Interviewer: A histidine, able both to stack and to hydrogen-bond, stands on a helix at this site. The target is an efflux RND transporter periplasmic adaptor subunit from Acetobacteraceae, possibly just one domain, and its partner is a 71-residue minibinder.

The target sequence is: MRMYSFVSALALALMPGTVLAQTARPVAPAGMTPATTAPVPQPDIPPTAEPDSTAVPAPSVQVTAPMSAQISASMSGQLEKFPLRDGDHFHKGDVLAEFRCGQQKATLAHAHAEYIKRRGLLDVQNKMKALGQWSVSDLRSAAADERAANADLEMASAVVAQCVIEAPFDGRVSNTMVHNYQYLSAGTPMLEILDDTSLELSMIVSSMELRHLQPGTSFKVHILETDAIYPATISRISGKVDPVSKTIKVYGKLTRPAPDLLPGMTGEAQFGQ

The starting binder is: MSEYLDLRGKVPPSERKEFINEMFSELFKLGAQDLAAKFRQRNGIPIVRSEKDLEIAKEALRKVLEKRAKR

In silico complex, binder last:
Amino acid sequence: MRMYSFVSALALALMPGTVLAQTARPVAPAGMTPATTAPVPQPDIPPTAEPDSTAVPAPSVQVTAPMSAQISASMSGQLEKFPLRDGDHFHKGDVLAEFRCGQQKATLAHAHAEYIKRRGLLDVQNKMKALGQWSVSDLRSAAADERAANADLEMASAVVAQCVIEAPFDGRVSNTMVHNYQYLSAGTPMLEILDDTSLELSMIVSSMELRHLQPGTSFKVHILETDAIYPATISRISGKVDPVSKTIKVYGKLTRPAPDLLPGMTGEAQFGQ
Amino acid sequence: MSEYLDLRGKVPPSERKEFINEMFSELFKLGAQDLAAKFRQRNGIPIVRSEKDLEIAKEALRKVLEKRAKR
């Protein structure tokens, strides 16, 4: 059985003195008559106050890495080396990935041995020609066989060359998508890389601000993620104004190395003299 | 410090195909199949950052130039 409690708040209704206070002249604005002679008070902030001339909204800035790439598997196979992790640095030519290529290397070894054999047989025919003891058909056949073996060697060499994926530039790993010893299909994304030494500042400014901006103009950027201010210069200005928004894309470069900045960070540009 | 090895200037353009084959054979003899394959793929312009691979490439080059000097 549920017990319901009902509490009456009617005890306050036994206070006859509150009626006397409630009727004592609550009409304070007896002058609610619209007096046409009273000027309307100005707002708390005068509308004629000149806004701060430096109060123009700061353009939004984004840090970008114009040199970046997604590195995908060059072949199907098992990874044998995958040395870099998210955030690691590398130099151009460093090994990014290496596949287990025992079969491909064995095929290359066979093609090389066949090439050496056919080259040697061609050399014999050339010596016989020099001695006047030759056949045109035998020399032509040996030369054709050597060319065919060289083509097979080139093909096997191309396959083995795919086994090692090297860094195309100096940079940093921004993401890894696979693990070492994993079997991959050709084209599977493995990692993303970027050049963190050539970061770019991308911003959109009013086309009216172009009078004050040119390549070489100094500015500062406040990056939200680091809560720090970085000196920069304008490097280039887009050749096209957006006709709808009346804005133009402007690019800047940091004047000093900023190793604490990453692509994707945002901030505000501070143009000043 | 990384070193880069650019071999294009070691022989005249007319001899580069033969030079590439000679380098490949020497790299192969030294057990550097991956380096040999990359060397052919890049027409003799390998970027070598490993000290081991650089020393192997220099040894192969020395042997090729030595053999050519005897011709």

Designer: That is the target's His112. All structures and binding effects here are computed, and none has been tested experimentally. Each candidate is compared with the parent, the best binder so far.

Interviewer: What happens with Phe28Leu+Arg40Ala, in the binder's first and second helices?

Designer: The starting binder has no reliable placement, so neither old residue has assignable contacts. This candidate is predicted to bind more weakly. Its placement is also uncertain, leaving the reason open.

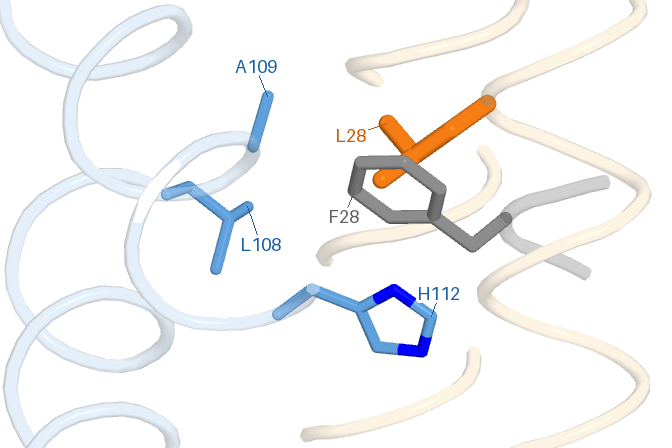
Phe28Leu near the target's Leu108, Ala109 and His112, with the old side chain gray, the new one orange and target residues blue. Only one of the repeated predictions is pictured each time, with dashes for its possible hydrogen bonds; some don't hold up in repeat predictions, and the text doesn't count them.

Interviewer: And Phe28Thr+Arg40Lys, a small polar residue at 28 with the charge kept at 40?

Designer: The modelled interface deteriorates. There is still no dependable arrangement from which to read a cause.

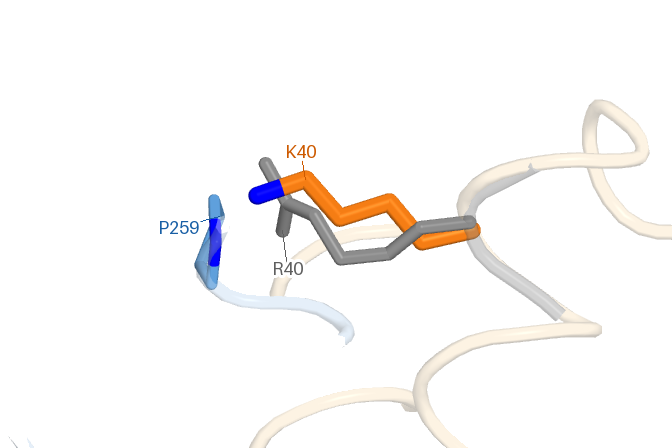
Arg40Lys near the target's Pro259, with the old binder laid onto the new pose.

Interviewer: Gln33Glu puts a negative charge on the second helix. Does that matter?

Designer: Predicted binding is essentially unchanged, and the docking stays unresolved. The starting binder remains the parent.

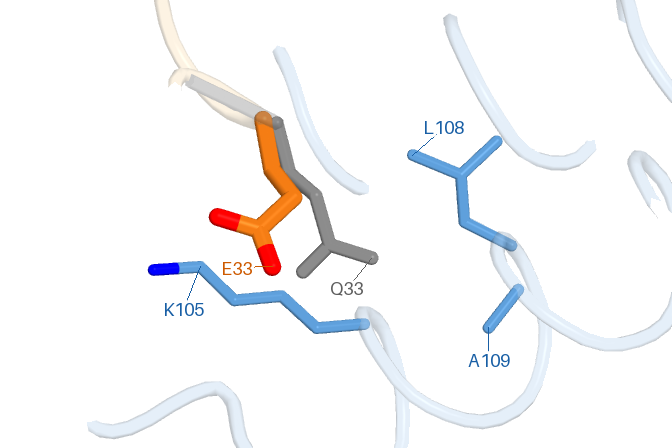
Gln33Glu near the target's Lys105, Leu108 and Ala109.

Interviewer: What about Ser25Asp+Phe28Tyr, both on the first helix?

Designer: The prediction hardly moves. Adding an acid and an aromatic hydroxyl leaves the binder without a settled position.

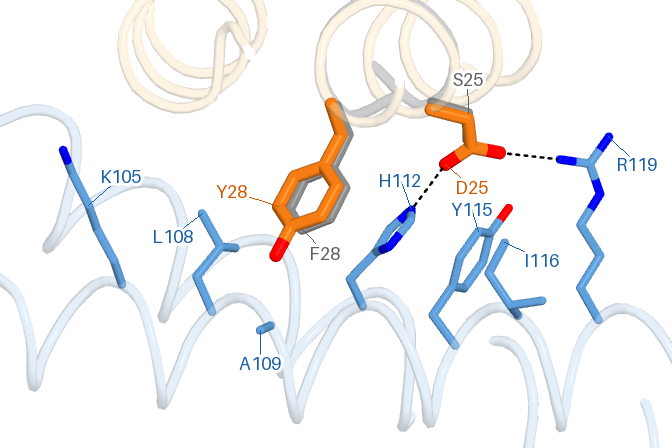
Ser25Asp+Phe28Tyr near the target's Leu108, His112, Tyr115 and Ile116.

Interviewer: How does Phe28Met fare, replacing the ring with a flexible chain?

Designer: It is predicted to bind more tightly and becomes the parent. The binder now has a defined position, with Met28 against the target's Leu108 and His112. A pliable, nonpolar chain probably fits there more easily than a rigid ring.

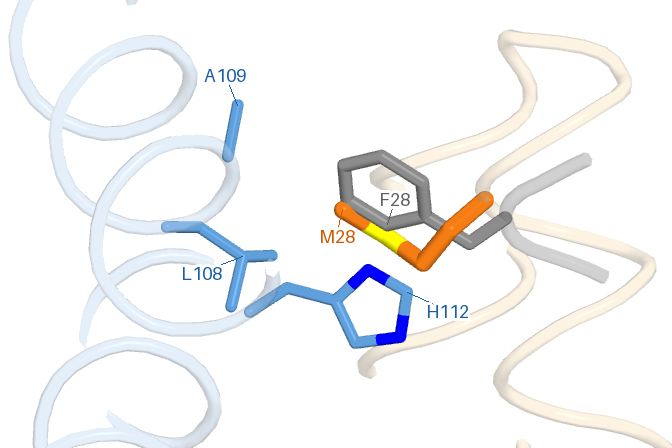
Phe28Met near the target's Leu108, Ala109 and His112.

Interviewer: What does Glu3Asp do in the binder's first strand?

Designer: Glu3 has no persistent contact with the target, and the modelled interface is about as good as before. Asp3 finds no partner either. The binder's Ser2 loses contacts with the target's Gly93 and Asp94, apparently at little cost.

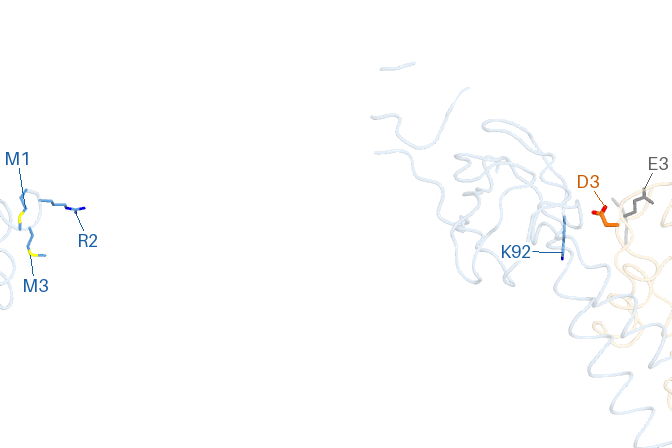
Glu3Asp with the target's Met1, Arg2, Met3 and Lys92.

Interviewer: And Glu3Phe+Gln33Arg?

Designer: Glu3 is free, while Gln33 touches the target's Lys105 and hydrogen-bonds to its backbone. The pair is predicted to destabilize the complex severely, and the defined placement disappears. Arginine might be repelled by that lysine, but Phe3 could also be responsible.

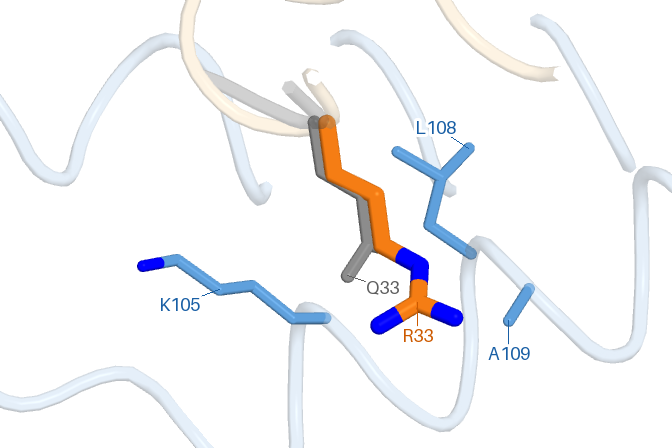
Gln33Arg near the target's Lys105, Leu108 and Ala109.

Interviewer: What if two polar neighbors turn hydrophobic, with Gln33Leu+Asp34Ile?

Designer: Gln33 has that backbone bond, and Asp34 forms a salt bridge with the target's Lys105 while lying near its Glu98, a like charge. The modelled interface improves, making this the parent. Both new residues rest against Lys105, and Ile34 also reaches the target's Val160 and Val164. Elsewhere, the binder's Arg49 gains a salt bridge to the target's Asp94. Covering the valines and the lysine's hydrocarbon stem while removing a repulsion plausibly outweighs the lost polar bonds, though the mutations share the credit.

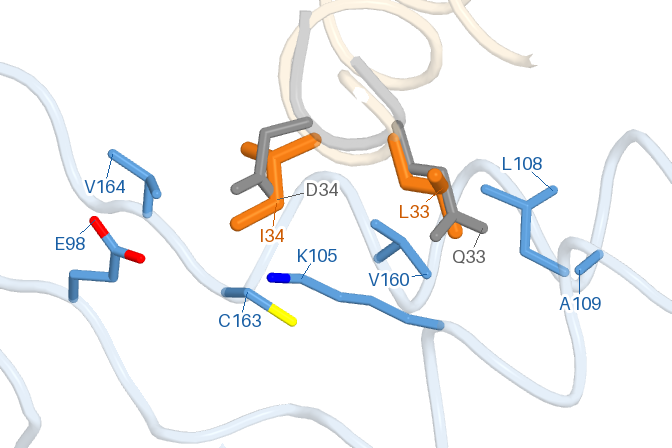
Gln33Leu+Asp34Ile near the target's Glu98, Lys105, Val160 and Val164.

Interviewer: How about two aromatics, Ser2Trp+Lys38Phe?

Designer: Ser2, in a loop, now bonds to the backbone of the target's Lys92. Lys38, on the second helix, touches the target's Ala161 and Val164 and bonds to their backbones. Predicted binding stays level, so the parent stands. Trp2 makes no lasting contact, and Phe38 keeps only the packing. New hydrogen bonds from the binder's Gln41 to the target's Glu154 may compensate.

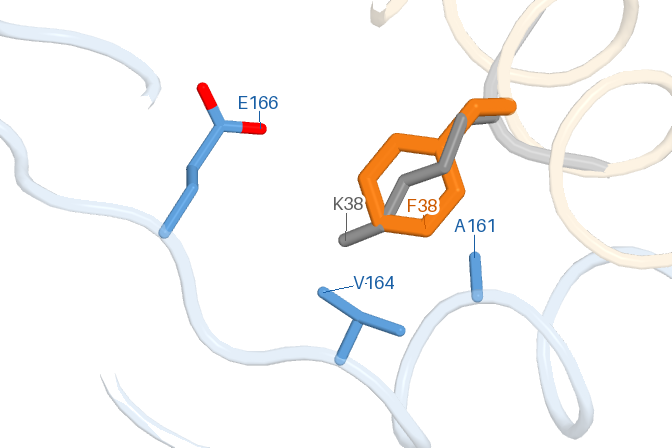
Lys38Phe near the target's Ala161, Val164 and Glu166.

Interviewer: Lys38Met+Arg40Asn removes two positive charges. What follows?

Designer: Lys38 has the contacts just described. Arg40 lies against the target's Leu153 and Glu154, forming a salt bridge with the latter and a hydrogen bond with its Asn150. The candidate is predicted to bind more weakly. Met38 retains only Val164, while Asn40 bonds to the target's Glu154 and Ser157. The binder's Ser25 also loses its bond to the target's His112, so the cost may be spread across several positions.

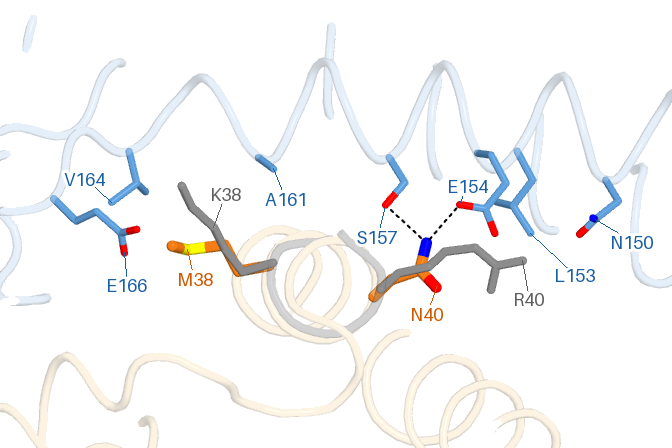
Lys38Met+Arg40Asn near the target's Asn150, Glu154, Ser157, Ala161 and Val164.

Interviewer: And Arg40Gln alone, changing the residue that pairs with the target's Glu154?

Designer: The modelled interface is neither better nor worse, and the parent stays. Gln40 bonds to the target's Ser157, and the binder's Gln41 settles against the target's Ser157 and Ala158. The salt bridge therefore looks replaceable.

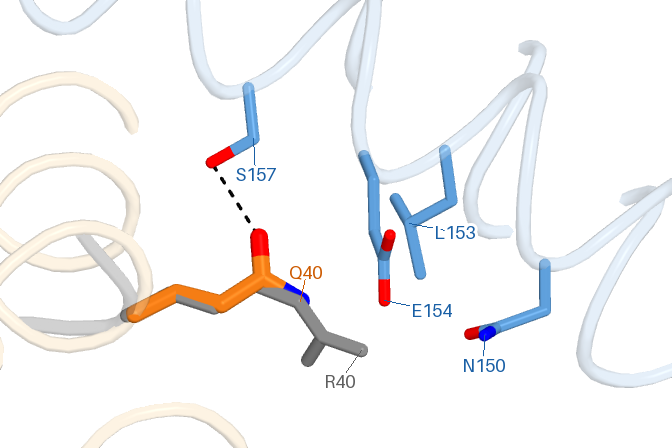
Arg40Gln near the target's Asn150, Leu153, Glu154 and Ser157.

Interviewer: What comes of Ile34Ser+Lys38His?

Designer: Ile34 covers the target's Lys105, Val160 and Val164, and Lys38 grips its Ala161 and Val164. These mutations are predicted to destabilize the complex. Ser34 only grazes Lys105 and Val160, and His38 keeps Ala161 without the backbone bonds. Neither reaches Val164, suggesting that uncovering this nonpolar patch is costly.

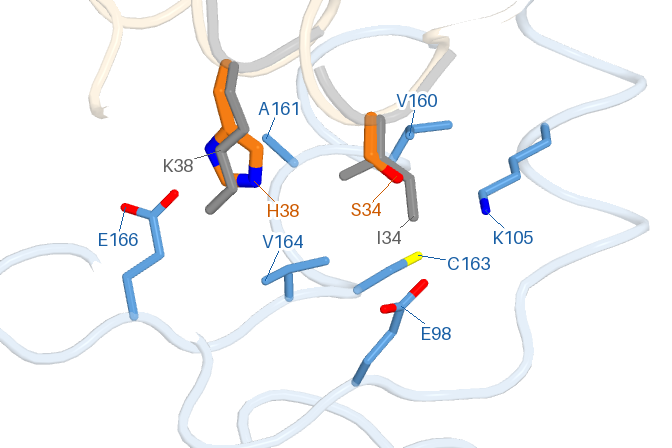
Ile34Ser+Lys38His near the target's Lys105, Val160, Ala161 and Val164.

Interviewer: Where does Ile34Leu+Arg40Leu lead?

Designer: Ile34 starts on that same patch, and Arg40 on the target's Asn150, Leu153 and Glu154. The modelled interface deteriorates. Leu34 keeps the isoleucine's partners but also meets the target's charged Glu98, while Leu40 touches Glu154 without bonding. The binder's Ser2 and Lys38 lose hydrogen bonds too. Placing hydrocarbon beside acids may be unfavorable, but the two effects cannot be separated.

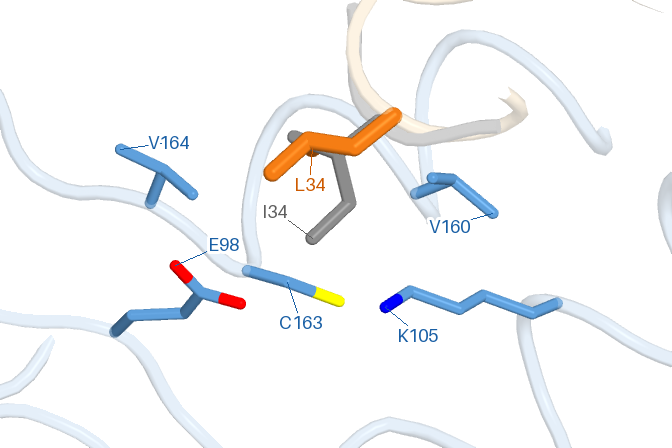
Ile34Leu near the target's Glu98, Lys105, Val160 and Val164.

Interviewer: Back on the first helix, what about Phe24Thr+Met28Thr?

Designer: Phe24 contacts the target's His112 and Leu153, and Met28 its Leu108, Ala109 and His112. This candidate is predicted to bind more weakly. Thr24 merely brushes the histidine, and Thr28 touches nothing else. Threonines seem too short to cover the surrounding leucines.

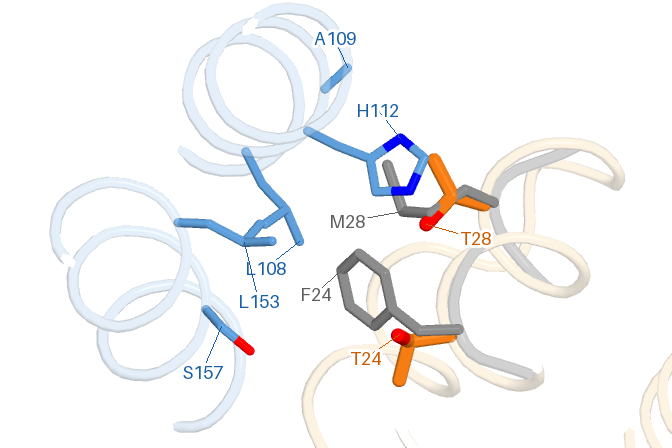
Phe24Thr+Met28Thr near the target's Leu108, Ala109, His112 and Leu153.

Interviewer: And Ser25Thr+Pro46Leu?

Designer: Ser25 hydrogen-bonds to the target's His112, while Pro46, in the binder's second strand, makes no consistent contact. The pair is predicted to stabilize the complex and is carried forward. Thr25 keeps the bond and adds packing against the histidine, plausibly through its extra methyl group. Leu46 stays off the target but could act indirectly: the binder's Arg49 trades its salt bridge with the target's Asp94 for contacts with Gly93 and Val95. Neither mutation can claim the gain alone.

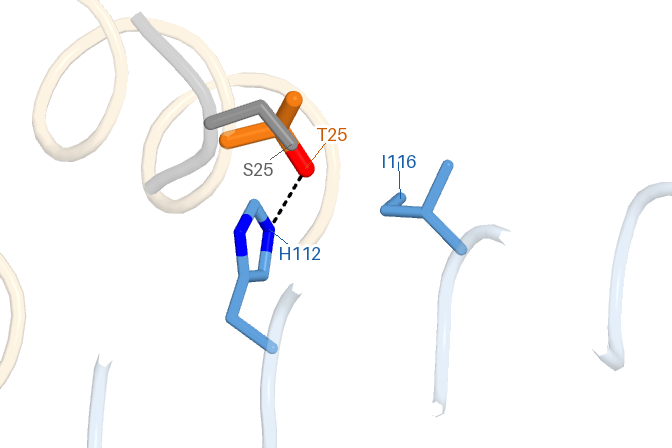
Ser25Thr near the target's His112 and Ile116.

Interviewer: What does Phe24Leu+Ala37Met do to that parent?

Designer: Phe24 spans the target's His112, Leu153 and Ser157. Ala37, on the second helix, nestles against the target's Ser157, Val160 and Ala161. The modelled interface deteriorates sharply, and the binder can no longer be placed reliably. Methionine may overfill the alanine's space, or the missing ring may remove important support.

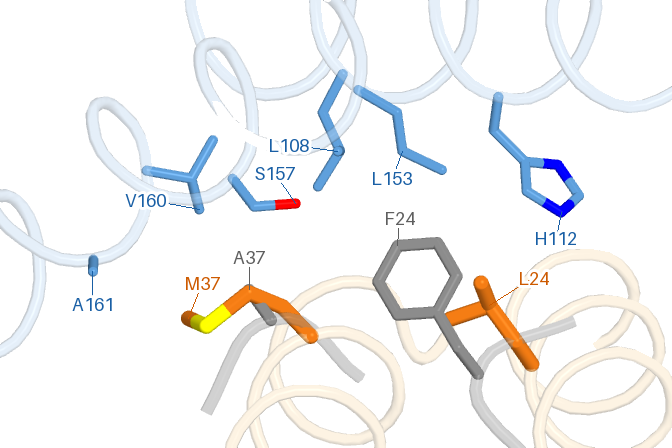
Phe24Leu+Ala37Met near the target's His112, Leu153, Ser157, Val160 and Ala161.

Interviewer: And Met28Glu+Ala37Val?

Designer: Met28 leans on the target's Leu108 and His112, and Ala37 occupies that close-fitting spot. The candidate is predicted to bind far more weakly. Glu28 touches and bonds to His112 but loses Leu108. Val37 keeps the alanine's partners, yet the binder's Lys38 loses its packing against the target's Ala161 and Val164. Extra bulk may push the helix outward, and a charge may suit position 28 poorly.

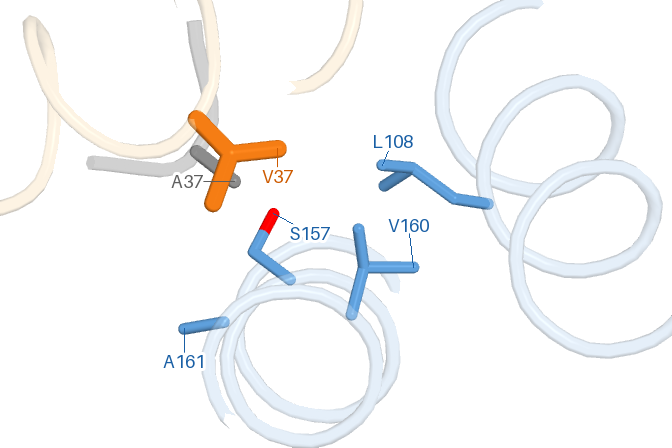
Ala37Val near the target's Leu108, Ser157, Val160 and Ala161.

Interviewer: Which design comes out best overall?

Designer: The one carrying Ser25Thr+Phe28Met+Gln33Leu+Asp34Ile+Pro46Leu. It is predicted to bind much more tightly than the starting binder, with a confidently modelled interface.

Its sequence is: MSEYLDLRGKVPPSERKEFINEMFTELMKLGALILAAKFRQRNGILIVRSEKDLEIAKEALRKVLEKRAKR

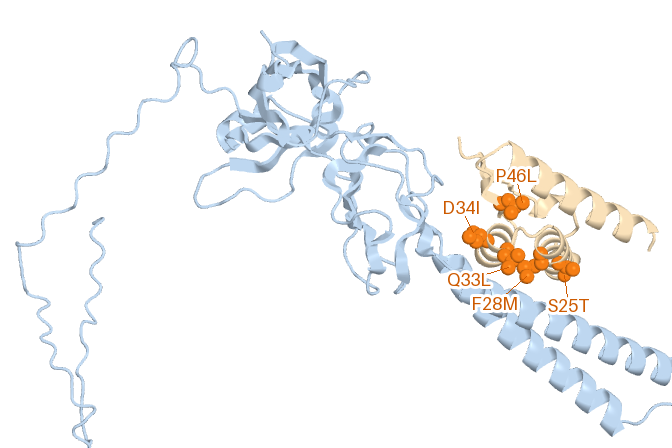
The final complex, with the target pale blue, the binder pale orange and side chains that differ from the start as orange spheres.

Interviewer: So what does this target want from a binder?

Designer: The predictions favor a largely nonpolar center with polar edges. On the binder's first helix, aromatic Phe24, flexible Met28 and hydrogen-bonding Thr25 surround the target's His112, with methionine the only gain isolated to one mutation. On the second, hydrophobic Leu33 and Ile34 cover the target's Lys105, Leu108 and Val164, while small Ala37 fits against its Ser157, Val160 and Ala161.

At the edges, the binder's Lys38, Arg42 and Arg49 pair with the target's Glu166, and the binder's Ser2, Tyr4 and Ile47 meet the target loop around Gly93. Position 40 appears to accept either arginine or glutamine.

The predictions argue against shrinking positions 24 or 34, enlarging 37, or placing an acid at 28 or arginine at 33. Those warnings come from paired mutations, so each remains an inference.